# Reshaping a minibinder against a Bacillota helix-turn-helix protein

The starting design was a 72-residue minibinder of three helices, and it had no reliably predicted position on its target, a DNA-binding helix-turn-helix protein from Bacillota.

Target sequence, possibly a single domain: MSRCSDKILSMLSEKNMSYGELSRRTGIPKSALQRYAVGETEKIPVDRLEQIAYALDTTPAELLEWESDTGNSMYGNHVQNLLYFEKNQELLDLYKEIYDNQTLALLFDKTRDLDPSDLEMVLTIINGIRKERGLD

Starting binder: SEERRRWRRYLDALAELAEDMPDEERRLVRRIIRVLRPLVDEGDEGYYPILRPFVGALLLMALEAAEEAARQ

Computed backbone of the complex, before any changes:
């Protein structure tokens, strides 16, 4: 069960709010909210996550209870990405567009744990293929 | 800084690679680069770990395009 689902359940209980009331405030179907709170969904759509956080009088970051490890991993986690993007609307819009694009979302998930040396390796491989096939 | 130059290089390389992509992919890559470039050029380097998956995904798309071209 994800930390997000646990936090949603906790906040509903704390506020004595039903799924029906949360559904009314967010416009999200009650059945979807129940699945999010139980943890049956690995990926809550970004727009819905924001709506749920607003309805619970909190932020996406607080709702998701992510660790603030400033030295290492502010990436590769959808939750931490949303927190960082709250301060930059263009980046948030871009992230939502990528997340909704099935091909890019899959590639995004595969690359979030890569470090800079891995990216340099990929670029080097691409350049090698281009030299073999074409001219600069 | 050196990191900023490195990330500019990634975006420049992606812009060149996009020219060889199918029209739909080229437009998507160009849009993404347009959003990321100000962050790389003038943004806080603290964004770079968050930008990494975006650039990584685009580089993998470019790799697939290059491999497809090599098969022709």

All structures and effects on binding came from computed predictions, not measurements. Each variant was built on the running best, and its swaps were kept only if it scored above that design.

## Leu51 to Val and Ala57 to Phe

This variant scored far above the start and became the running best. The binder now had a defined pose, with Phe57 against the target's Ile98, Leu104, Leu107 and Phe108, while Val51 made no consistent contact. An aromatic ring filling that hydrophobic patch is a plausible explanation, although the swaps were not tested separately.

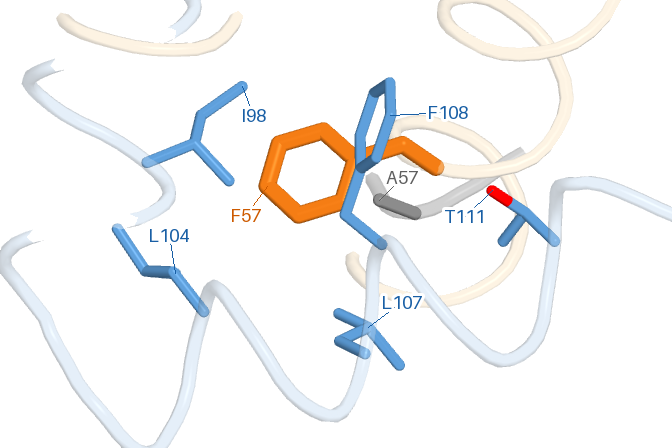
Ala57 to Phe, with the old side chain gray, the new one orange, and target Ile98, Leu104, Leu107 and Phe108 blue. In every panel, a dashed line is a polar contact in that particular model; some don't hold up in repeat predictions, and the text doesn't count them.

## Arg52 to Gly and Phe54 to Val

The pair scored far below the running best. Phe54 had rested on the target's Leu91, Ile98 and Phe108, while Arg52 only grazed the region around target Leu114. Afterward the binder could not be placed reliably. Valine probably covered too little surface, and glycine may have loosened the third helix.

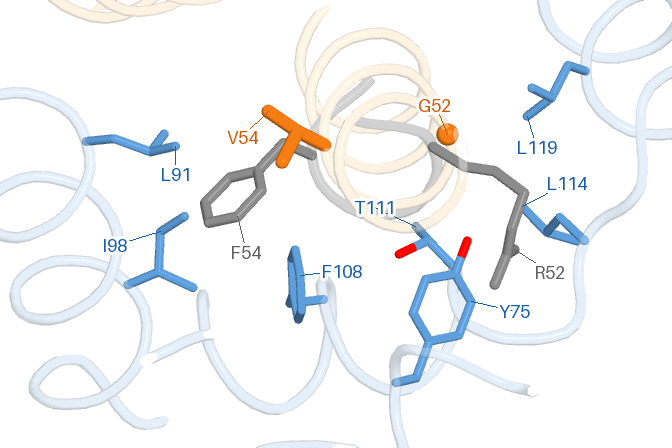
Arg52 to Gly and Phe54 to Val, with target Leu91, Ile98, Phe108 and Leu114.

## Tyr10 to Leu and Ile32 to Val

These swaps scored above the running best and were kept. Tyr10 had hydrogen-bonded to target Pro116 and Glu120 and touched Leu119 and Leu123; leucine merely brushed that surface. Position 32 stayed on target Leu94. The smaller residues may have let others settle: binder Arg6 gained a salt bridge to target Glu120, and binder Trp7 and Val55 reached target Pro116 and Leu119, respectively.

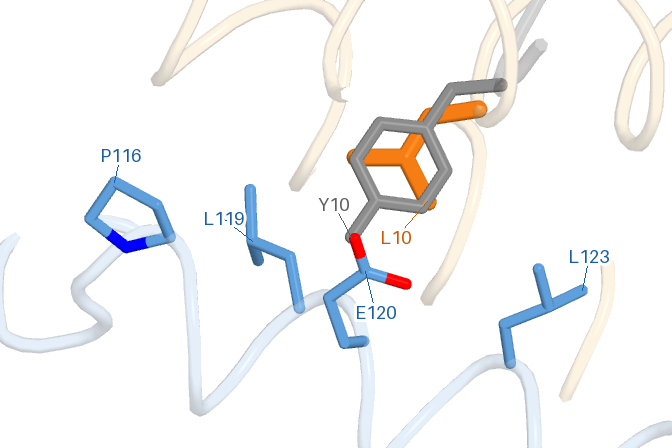
Tyr10 to Leu, with target Pro116, Leu119, Glu120 and Leu123.

## Pro49 to Val, Arg52 to Leu and Met61 to Trp

Together, the three scored below the running best. Val49 reached target Tyr84, and Trp61 added target Leu104. However, Arg52 had by now been hydrogen-bonding to the target backbone at Thr111 and Leu114. Leucine's side chain cannot do that, which may have outweighed the added packing.

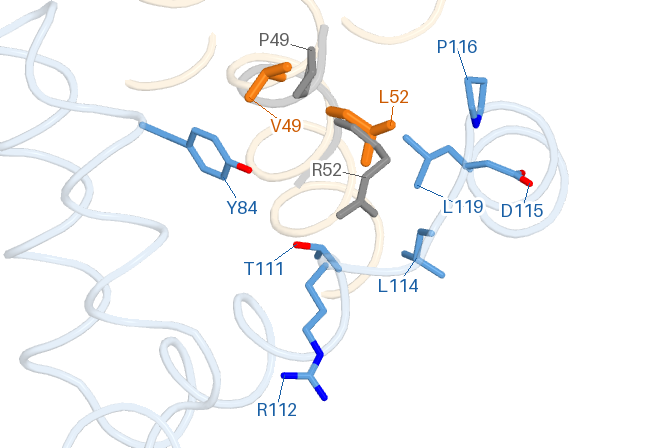
Pro49 to Val and Arg52 to Leu, with target Tyr84, Thr111 and Leu114.

## Arg6 to Thr, Arg52 to Trp and Phe57 to Val

This variant fell far below the running best. Thr6 lost the salt bridge to target Glu120, and Trp52 traded backbone hydrogen bonds for packing. Val57 still touched target Leu107 and Phe108 but no longer reached Ile98 or Leu104. Any of these losses could have contributed.

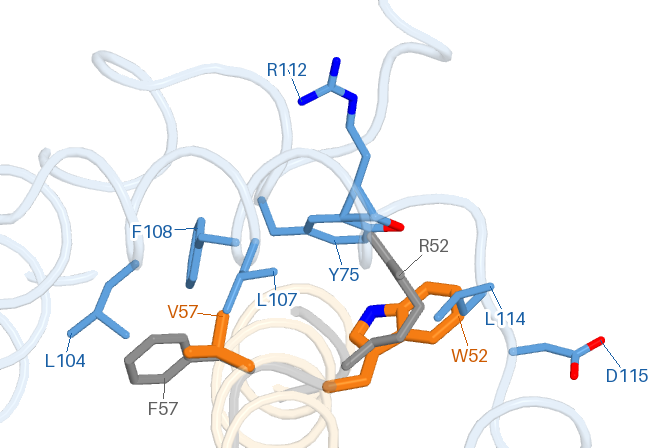
Arg52 to Trp and Phe57 to Val, with target Leu104, Leu107, Phe108 and Leu114.

## Arg52 to His and Leu59 to Tyr

The result scored far below the running best. His52 kept the hydrogen bond to target Leu114 but lost the one to Thr111. Leu59 had lain on target Leu119 and Leu123, whereas tyrosine met Val122 and Leu123, suggesting that the ring did not fit leucine's space.

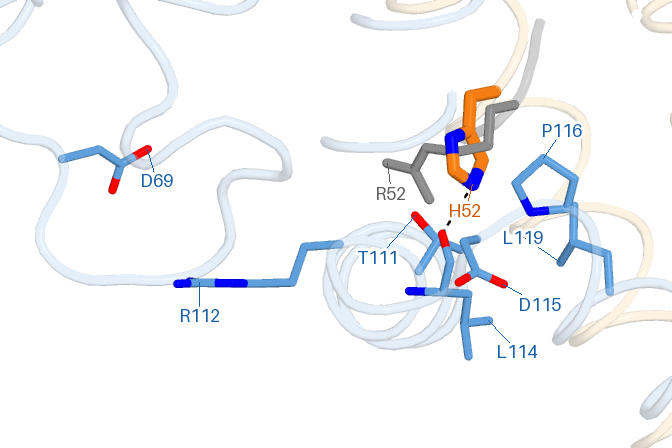
Arg52 to His, with target Thr111, Leu114 and Asp115.

## Gly46 to His and Arg52 to Gln

This pair scored about level with the running best and was not kept. Position 46 had no lasting contact either way. Gln52 hydrogen-bonded to the backbone of target Leu114 and touched Pro116, so a flexible, neutral donor could apparently stand in for arginine.

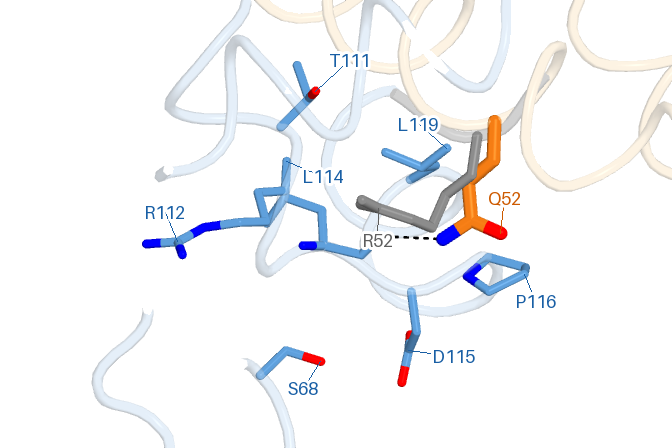
Arg52 to Gln, with target Thr111, Leu114 and Pro116.

## Phe54 to Ala and Leu63 to Lys

With these swaps, the design scored far below the running best and lost its defined pose. Alanine removed the ring that had covered target Leu91, Ile98 and Phe108. Lysine put a charge where Leu63 had met target Val122 and Ile126. Both changes probably undermined hydrophobic packing.

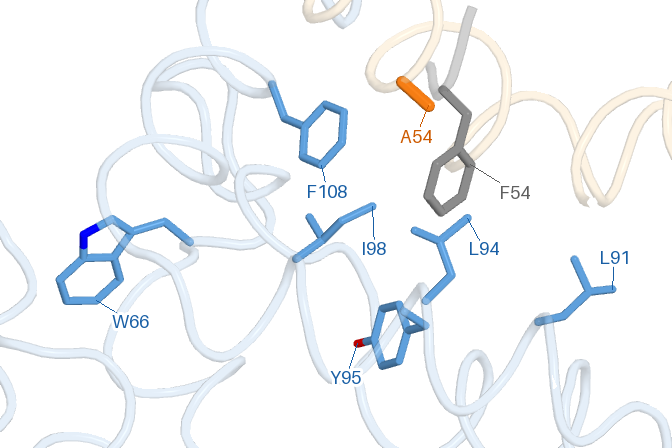
Phe54 to Ala, with target Leu91, Ile98 and Phe108.

## Arg9 to Lys and Ile50 to Val

These two conservative swaps scored below the running best. Val50 kept target Phe85 and added Tyr84, but Lys9 did not retain arginine's salt bridge to target Glu120. Arginine's reach and forked tip may have mattered as well as its charge.

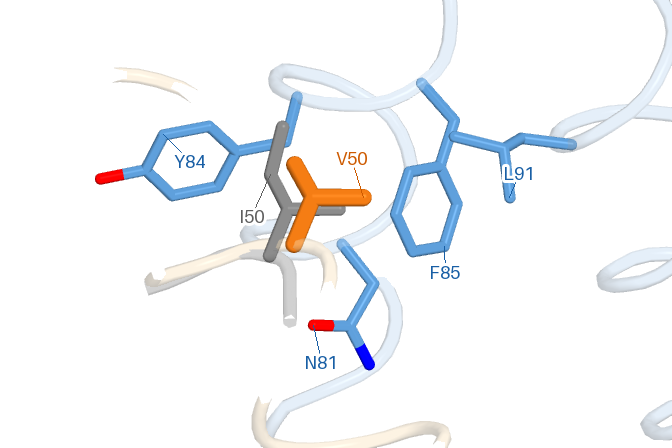
Ile50 to Val, with target Tyr84 and Phe85.

## Tyr47 to Asn and Arg52 to Glu

The variant came in below the running best. Neither residue at position 47 held a steady contact. Glu52 touched target Pro116 without arginine's hydrogen bonds, presumably because a carboxylate cannot donate to backbone carbonyls. Binder Trp7 and Val55 also lost contacts nearby.

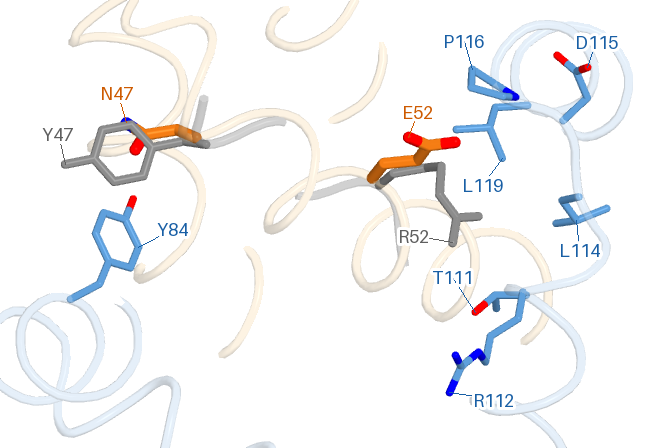
Tyr47 to Asn and Arg52 to Glu, with target Tyr84, Thr111, Leu114 and Pro116.

## Leu39 to Ala and Phe57 to Lys

This combination scored far below the running best, and no dependable pose emerged. Leu39 had only skimmed target Leu91, whereas Phe57 had occupied the patch around target Leu104 and Phe108. Putting a charge in that nonpolar site seems the likelier cause.

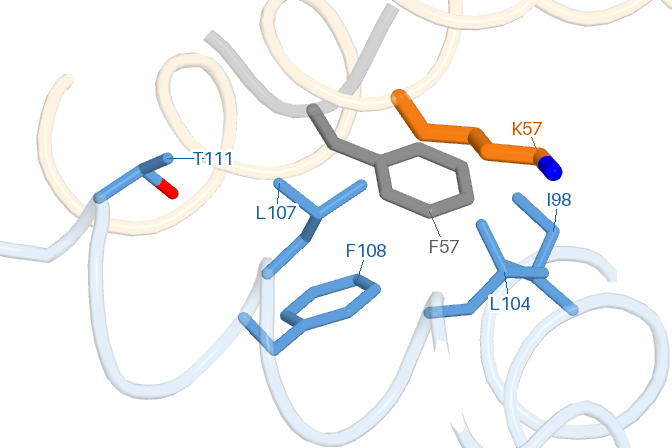
Phe57 to Lys, with target Ile98, Leu104, Leu107 and Phe108.

## Val35 to Thr, Pro49 to Leu and Phe57 to Tyr

The trio scored far below the running best. Thr35 gained a hydrogen bond to target Glu90 but left Leu94, and Leu49 found no steady partner. Tyr57 held target Ile98 and Leu104 while losing Leu107 and Phe108, perhaps because its hydroxyl was hard to bury.

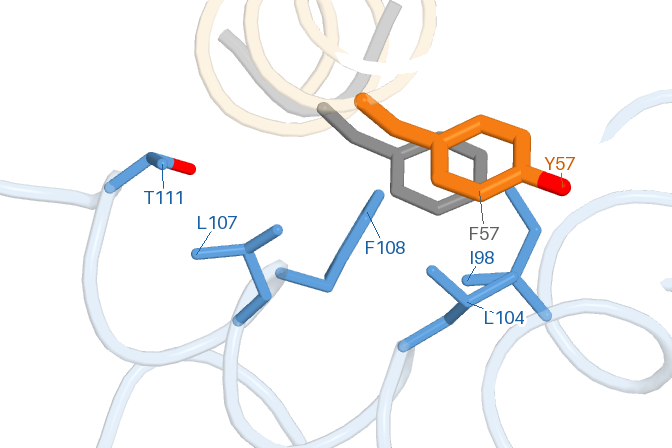
Phe57 to Tyr, with target Ile98, Leu104, Leu107 and Phe108.

## Leu59 to Trp and Ala69 to Phe

Adding these two aromatic residues left the design far below the running best, with its placement uncertain. Ala69 had hardly touched target Leu135, while Leu59 had sat against target Leu119 and Leu123, where tryptophan may have been too bulky.

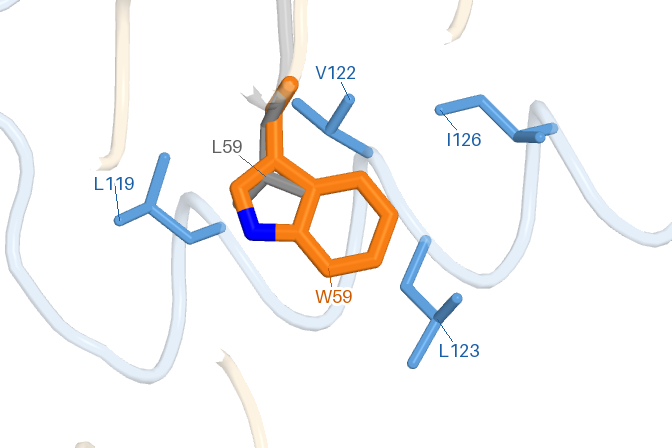
Leu59 to Trp, with target Leu119, Val122, Leu123 and Ile126.

## Val32 to Leu, Pro53 to Gln and Ala70 to Pro

This variant scored above the running best and replaced it. Gln53 kept proline's contact with target Phe108 and added a hydrogen bond to Asn81. Leu32 stayed on target Leu94, and Pro70 eased away from target Arg133. Binder Ile50 and Phe54 also gained target Tyr84 and Tyr95, respectively. The new bond, or removing a proline from the third helix, may have helped, but no swap was isolated.

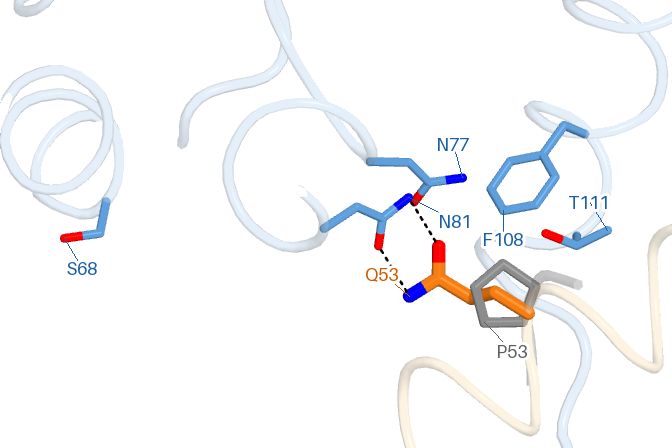
Pro53 to Gln, with target Asn81 and Phe108.

## Leu17 to Trp, Arg31 to Tyr and Ala69 to Ile

These swaps scored below the running best. Trp17 added target Leu123, and Ile69 packed against target Arg133 and Leu135. However, Tyr31 lost the salt bridge to target Glu97, and binder Ala13 and Leu59 came off target Leu123. Tryptophan may simply have displaced its neighbors.

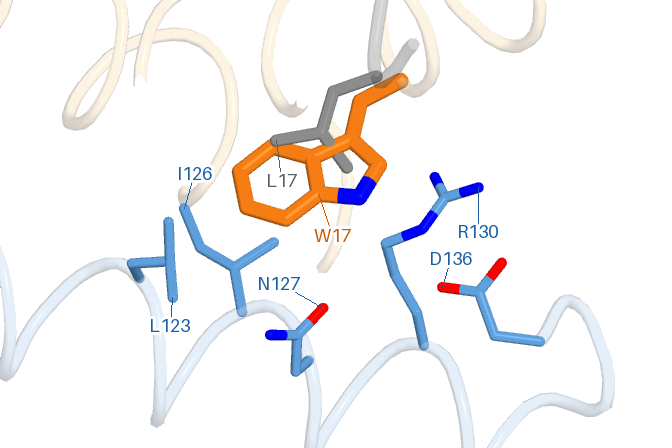
Leu17 to Trp, with target Leu123, Ile126 and Arg130.

## Arg52 to Gly and Phe57 to Ile

The pair landed far below the running best. Glycine gave up hydrogen bonds to the target backbone at Thr111, Arg112 and Leu114. Ile57 touched the same residues as phenylalanine, so the contacts reveal no cost there, though it may have filled the site less well.

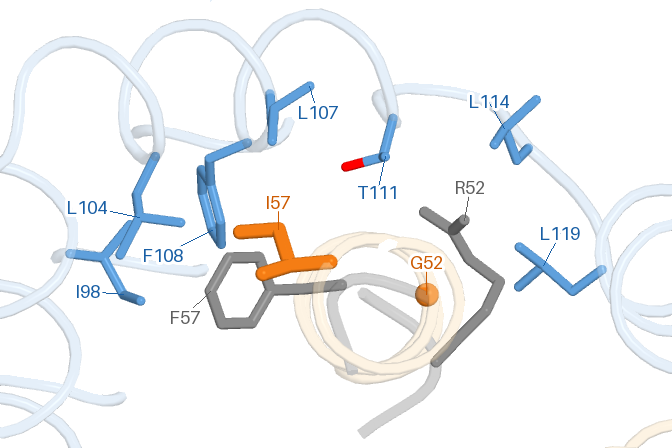
Arg52 to Gly and Phe57 to Ile, with target Ile98, Phe108, Thr111 and Leu114.

## Leu32 to Ile and Tyr47 to Pro

Scoring roughly even with the running best, this variant was set aside. Ile32 remained on target Leu94, and Pro47 lost tyrosine's faint contacts. Binder Arg52 lost its backbone hydrogen bonds, while binder Leu39, Glu42 and Tyr48 gained contacts with target Tyr84, possibly compensating.

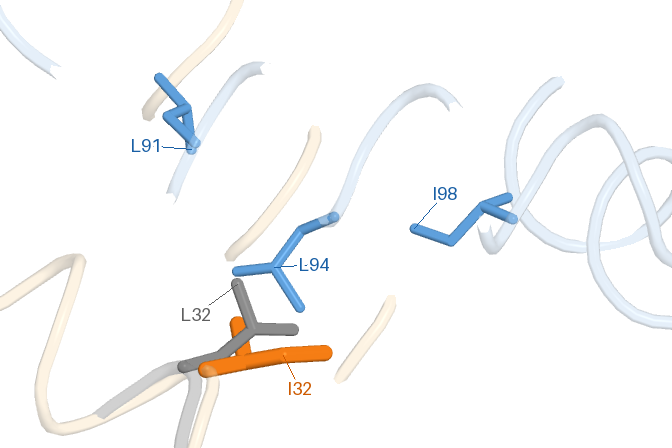
Leu32 to Ile, with target Leu91, Leu94 and Ile98.

## Leu59 to Ala and Ala66 to Asn

Here the design scored far below the running best. Position 59 exchanged target Leu119 and Leu123 for Val122. Asn66 left target Ile129 and formed hydrogen bonds to Arg130 and Arg133. The new polar contacts apparently could not repay the lost hydrophobic packing.

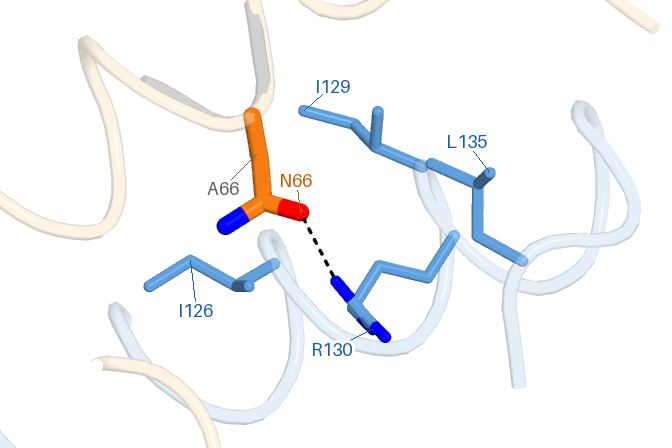
Ala66 to Asn, with target Ile126, Ile129 and Arg130.

## Met61 to Thr and Glu67 to Ser

These shorter side chains scored below the running best. Met61 had reached target Leu104 and Leu107, whereas threonine only grazed Leu107. The backbone of Ser67 bonded to target Arg133, but binder Gln72 lost its hold on target Arg133 and Leu135. Either loss could explain the decline.

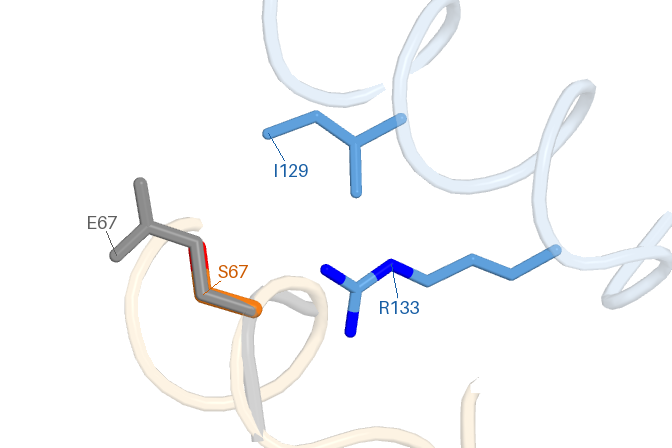
Glu67 to Ser, with target Ile129 and Arg133.

## The overall best design

The best design carried Tyr10 to Leu, Ile32 to Leu (by way of Val), Leu51 to Val, Pro53 to Gln, Ala57 to Phe and Ala70 to Pro. It scored far above the start, with a confidently predicted interface.

Final binder: SEERRRWRRLLDALAELAEDMPDEERRLVRRLIRVLRPLVDEGDEGYYPIVRQFVGFLLLMALEAAEEAPRQ

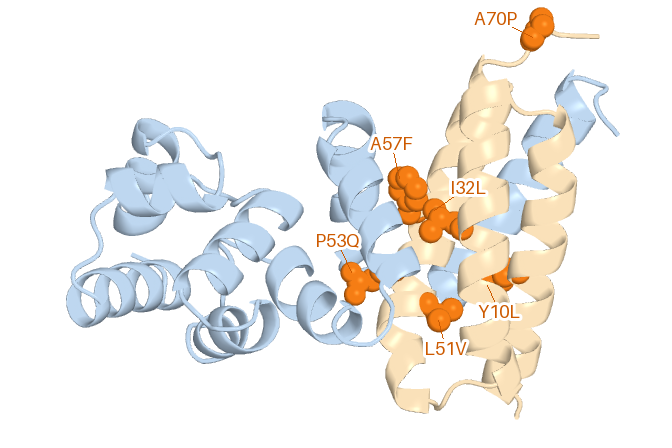
The final complex, with the target pale blue, the binder pale orange and side chains that differ from the start as orange spheres.

## What this target wants from a binder

Because swaps always came in groups, preferences at single positions are inferences. The predictions favor a hydrophobic face on the binder's third helix: Phe54 against target Leu91, Ile98 and Phe108; Phe57 against target Ile98, Leu104, Leu107 and Phe108; and medium-sized Leu59 against target Leu119 and Leu123.

Around that core, they favor a flexible hydrogen-bond donor, arginine or glutamine, at binder position 52 beside the backbone of target Leu114, and glutamine at 53 facing target Asn81. Salt bridges lined the modelled rim, including binder Arg6 and Arg9 to target Glu120, and binder Arg31 to target Glu97.

For predicted affinity, the changes to avoid are shrinking either phenylalanine, putting a charge or hydroxyl at position 57, making position 59 much larger or smaller, and giving up the rim's salt bridges, even for extra packing elsewhere.